Client: The target is a putative gamma-glutamylcyclotransferase from Deinococcus.

Target sequence: MTVPVAVPGIGPLTTVFVYGTLMPGERNAGVAARGGTFTAQPATLRGHRLLHLTPEAYPAVIPGIAQDFVLGHALTYTPADWHAALPFLDALEGTEETPPLYTREQVELDVEGGQLLPAWVYLYARADRLEQPGADAIASGDWREAPDRMRPRPSDR

Starting minibinder sequence: SAADLFTEEQRKRLAEDLMELVRIAVKEYEEKAAAGKAGGKTLAEYVAKVLSNVFLPEQIEAAIEYILENL

Consultant: All structures and outcomes here are computed predictions, not measurements.

Client: How does the first candidate, with Q59R in the binder's third helix, fare?

Consultant: It scores far below the starting design. Q59 hydrogen-bonds to the backbone of target G11, whereas arginine only grazes target L13 and P118. Binder N53 also loses its backbone hydrogen bond to target W120. The long, charged side chain probably fits poorly against this target loop. The starting design remains the running best.

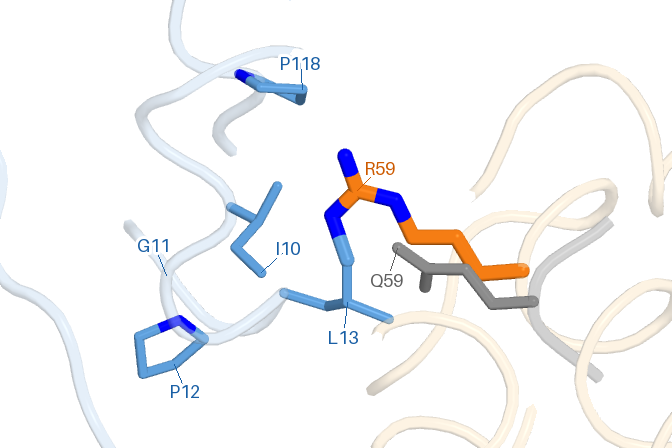
Q59R near target I10, G11, P12, L13 and P118, with the old side chain gray, the new one orange and target residues blue. Each close-up shows one of several predicted models, with close polar atoms joined by dashes; the text goes by what most predictions agree on, which may be fewer bonds.

Client: What about V54L, in the second helix?

Consultant: The modelled interaction gets weaker. Like valine, leucine makes a backbone-to-backbone hydrogen bond with target L13 and rests against target P79 and W82, and binder L21 even gains contact with P79. The contacts don't explain the drop, though the extra bulk may be awkward here.

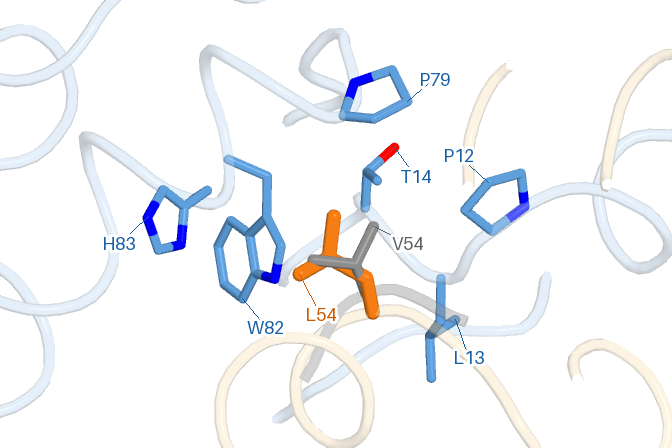
V54L with target L13, P79, W82 and their neighbours.

Client: And serine at that position, V54S?

Consultant: This candidate scores about level with the running best, so valine stays. Serine keeps the backbone bond to target L13 but gives up the packing against target P79 and W82, which suggests that valine's nonpolar contacts are dispensable.

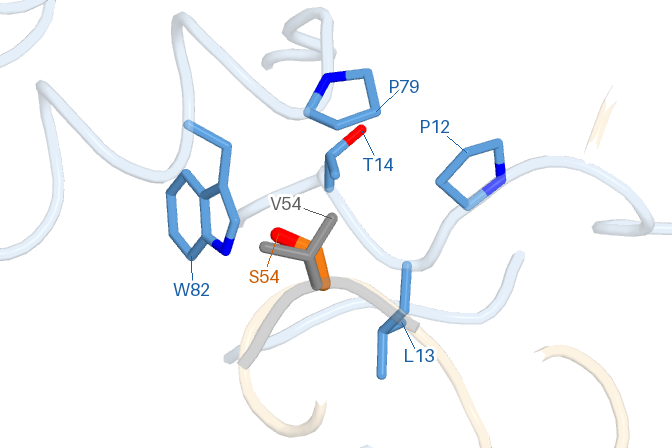
V54S beside target P12, L13, T14, P79 and W82.

Client: What does F55Y do in the loop after that helix?

Consultant: It scores below the running best. Either ring lies against target P12, but with tyrosine, binder D17 loses contact with target P79. The added hydroxyl gains no hydrogen bond to the target and may shift how the binder sits.

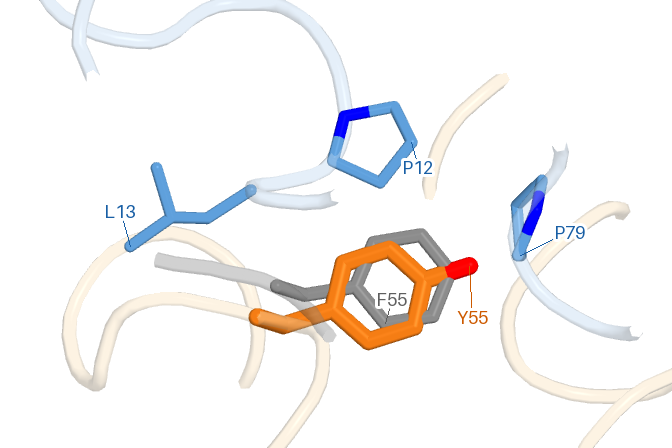
F55Y alongside target P12, L13 and P79.

Client: How about E28D, in the first helix?

Consultant: That weakens the modelled interaction. E28 both hydrogen-bonds to target H83 and packs against it. Aspartate retains the charge and the bond but loses the packing, probably because it is one carbon shorter.

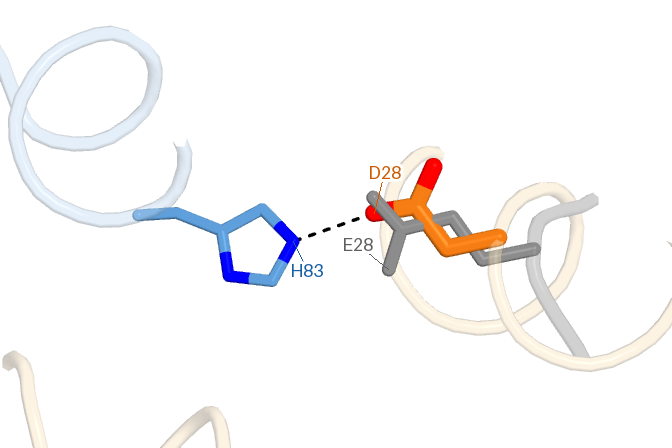
E28D next to target H83.

Client: What happens with E28N?

Consultant: The candidate scores far below the running best. It has no reliable predicted placement on the target, so its contacts can't be compared with glutamate's hold on target H83. Asparagine is both shorter and uncharged, and either difference could matter.

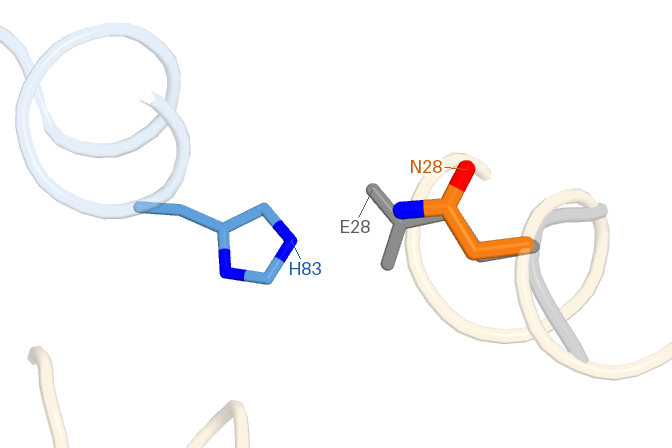
E28N overlaid on the earlier design's pose, with target H83.

Client: And I24R, in the same helix?

Consultant: The modelled interaction becomes much weaker. Isoleucine and arginine each just brush target A80 and H83, so the contacts offer no explanation. A positive charge one turn from binder E28 might distract that residue from H83, or losing isoleucine might unsettle the binder's own packing.

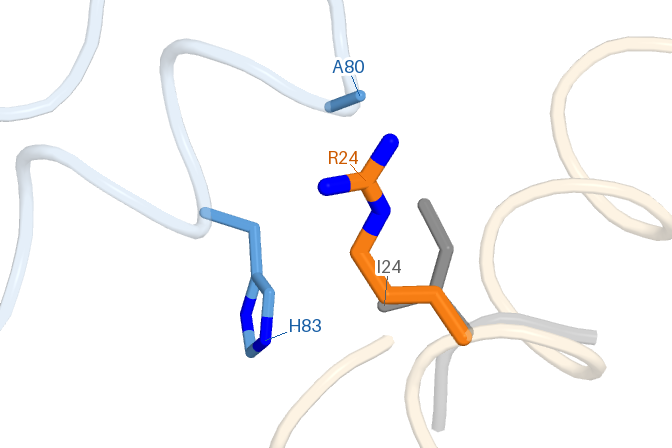
I24R near target A80 and H83.

Client: Where does E28Q land?

Consultant: Far below the running best, with a placement too uncertain to read contacts from. Glutamine has nearly glutamate's shape but lacks its charge. Since both amides fare much worse and aspartate suffers less, negative charge seems to matter most opposite target H83, and reach second. E28 stays.

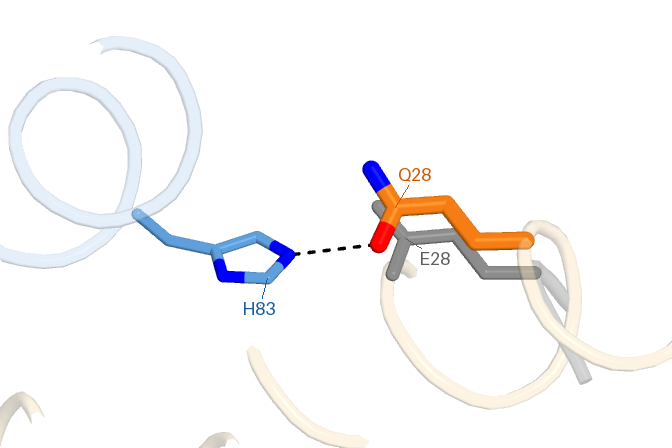
E28Q shown with target H83.

Client: What about F6V, in the loop near the binder's N-terminus?

Consultant: The modelled interaction is essentially unchanged. Phenylalanine skims target I10, while valine settles against target V7. Trading these contacts appears to matter little, and the change is not carried forward.

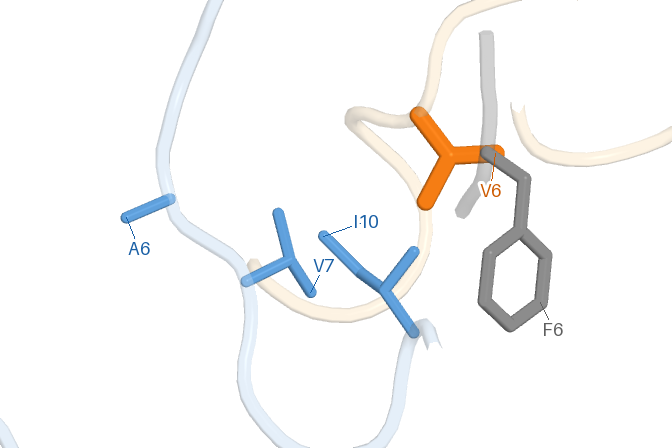
F6V with target A6, V7 and I10.

Client: How does L56M do, in the loop between the second and third helices?

Consultant: It scores on a par with the running best. Leucine has only glancing contact with target L13 and Q106. Flexible, nonpolar methionine fits more closely against L13, but that brings no clear predicted benefit, so leucine remains.

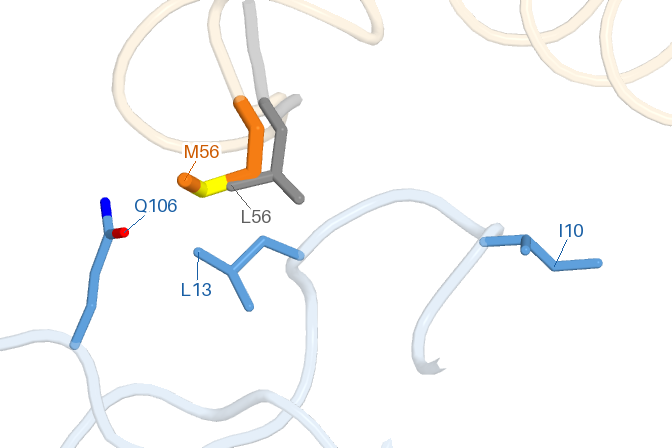
L56M near target I10, L13 and Q106.

Client: What comes of Q59N?

Consultant: The modelled interaction gets stronger, and this candidate becomes the running best. Glutamine's hydrogen bond to the backbone of target G11 gives way to one with the backbone of target I10, plus packing against G11. The shorter amide may let this target loop nestle closer. Binder N53 loses its bond to target W120, as it does with Q59R, so that loss alone is unlikely to explain arginine's result.

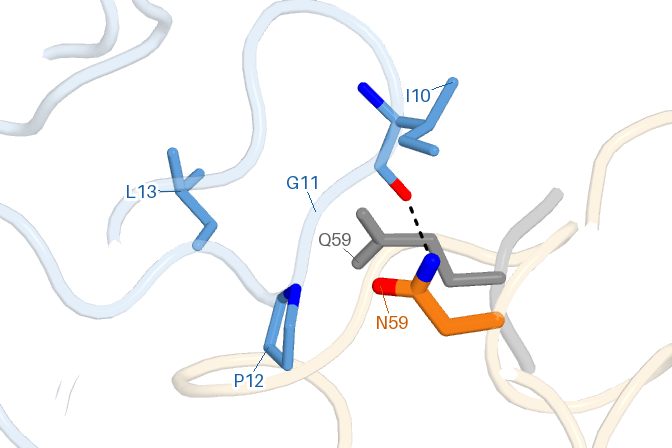
Q59N beside target I10, G11, P12 and L13.

Client: With N59 in place, what does V50N do in the second helix?

Consultant: It scores about the same as the running best and is left out. Valine leans on target H83, and asparagine keeps that contact while adding a hydrogen bond to it. The bond may only repay the cost of drawing a polar group out of water.

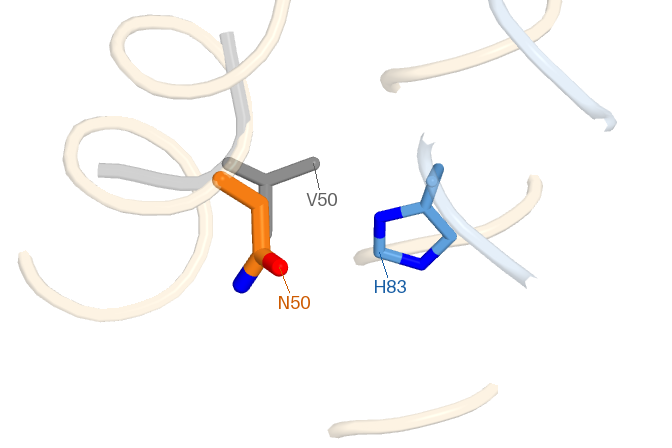
V50N next to target H83.

Client: And L56S?

Consultant: This one scores far below the running best. In the N59 design, binder L56 packs against target L13, but with serine the complex has no dependable predicted arrangement. Losing a sizeable nonpolar side chain beside L13 is a plausible cause, consistent with methionine being tolerated earlier.

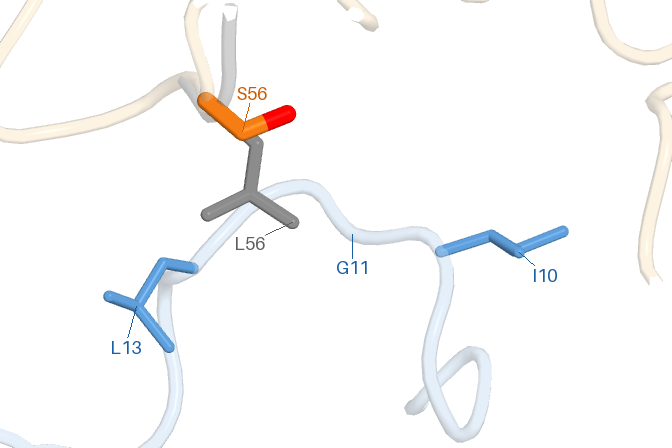
L56S overlaid on the earlier design's pose, with target I10, G11 and L13.

Client: How does N59V compare?

Consultant: The modelled interaction gets much weaker. Valine still sits against target G11, but its side chain cannot replace asparagine's hydrogen bond to the backbone of target I10. Together with the arginine and glutamine results, this suggests that a compact, neutral, polar group suits this stretch of target backbone.

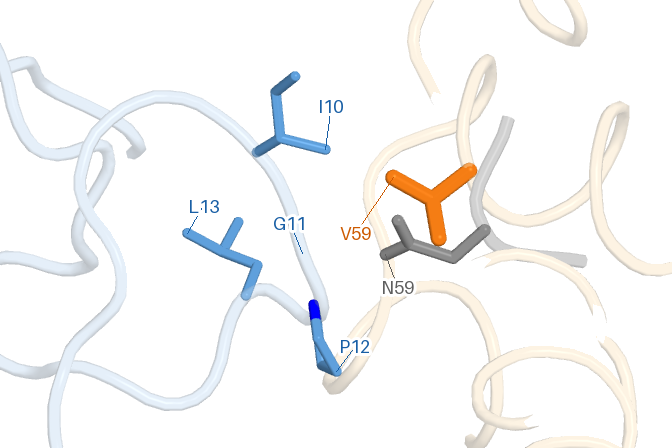
N59V with target I10, G11, P12 and L13.

Client: What if V54S is made again, now alongside N59?

Consultant: It scores above the running best and takes its place. Serine keeps the backbone bond with target L13 and loses valine's contact with target W82. This time, though, it stays against target P79 and hydrogen-bonds to that residue's backbone. Binder N53 also regains its bond to target W120, and binder L56 gains packing against target P118. The same change is neutral with Q59, so N59 may seat the binder where the small hydroxyl can find a partner.

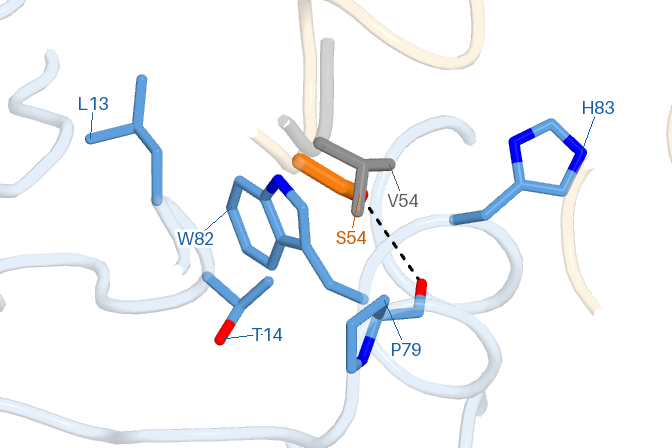
V54S among target L13, T14, P79, W82 and H83.

Client: On the design with S54 and N59, what does L56Q do?

Consultant: It weakens the modelled interaction, so leucine is retained. Glutamine stays against target L13 and adds hydrogen bonds to the backbones of target G9 and G11, but loses leucine's contact with target P118. Nonpolar packing appears to be worth more here than the added polar bonds.

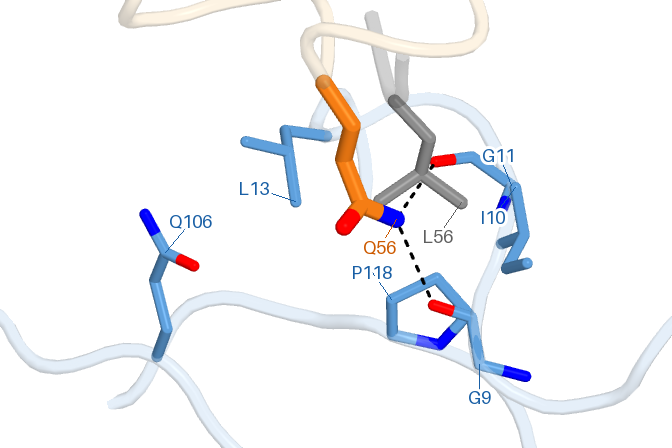
L56Q near target G9, I10, G11, L13, Q106 and P118.

Client: Which design is best overall?

Consultant: The one carrying Q59N and V54S. It scores far above the starting design, and its interface is predicted with confidence.

Final sequence: SAADLFTEEQRKRLAEDLMELVRIAVKEYEEKAAAGKAGGKTLAEYVAKVLSNSFLPENIEAAIEYILENL

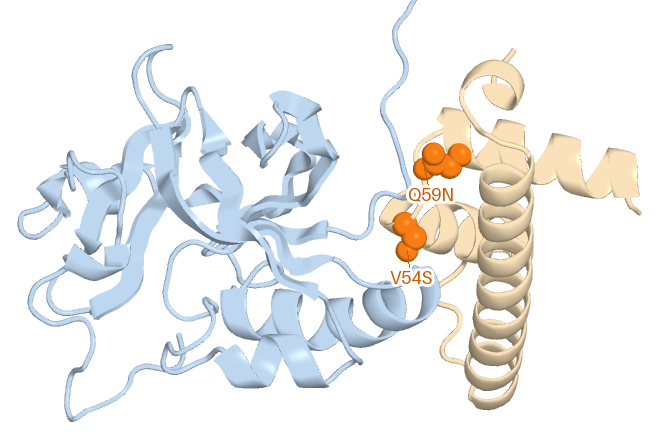
The whole final complex, with the target pale blue, the binder pale orange and the changed side chains, S54 and N59, as orange spheres.

Client: So what does this target want from a binder?

Consultant: The predictions favor a binder that spans two neighbouring surfaces. One is the target's helical patch from P79 to L86. There, target H83 is surrounded by binder L21, E28 and V50, with the charge and length of glutamate preferred at 28. Binder D17 meets target P79, while binder N53 lies against target L86 and makes backbone hydrogen bonds to target W82 and W120.

The other is the target loop from I10 to L13. Binder L14 and F55 cover target P12, and binder position 56 favors a sizeable nonpolar side chain, with leucine reaching target L13 and P118. At binder position 59, the short amide of asparagine does best. In the final design it packs against target G11 without the earlier bond to target I10, so its fit may matter as much as that bond. Binder position 54 bridges the two surfaces, pairing its backbone with target L13. Once N59 is present, serine is favored there, bonding to the backbone of target P79.

On the binder, the predictions argue against shortening or neutralizing E28, arginine at 24 or 59, valine at 59, leucine at 54, tyrosine at 55, and serine or glutamine at 56. They also suggest that an extra hydrogen bond is no guarantee of improvement, and that a neutral change can be worth revisiting after a nearby position changes.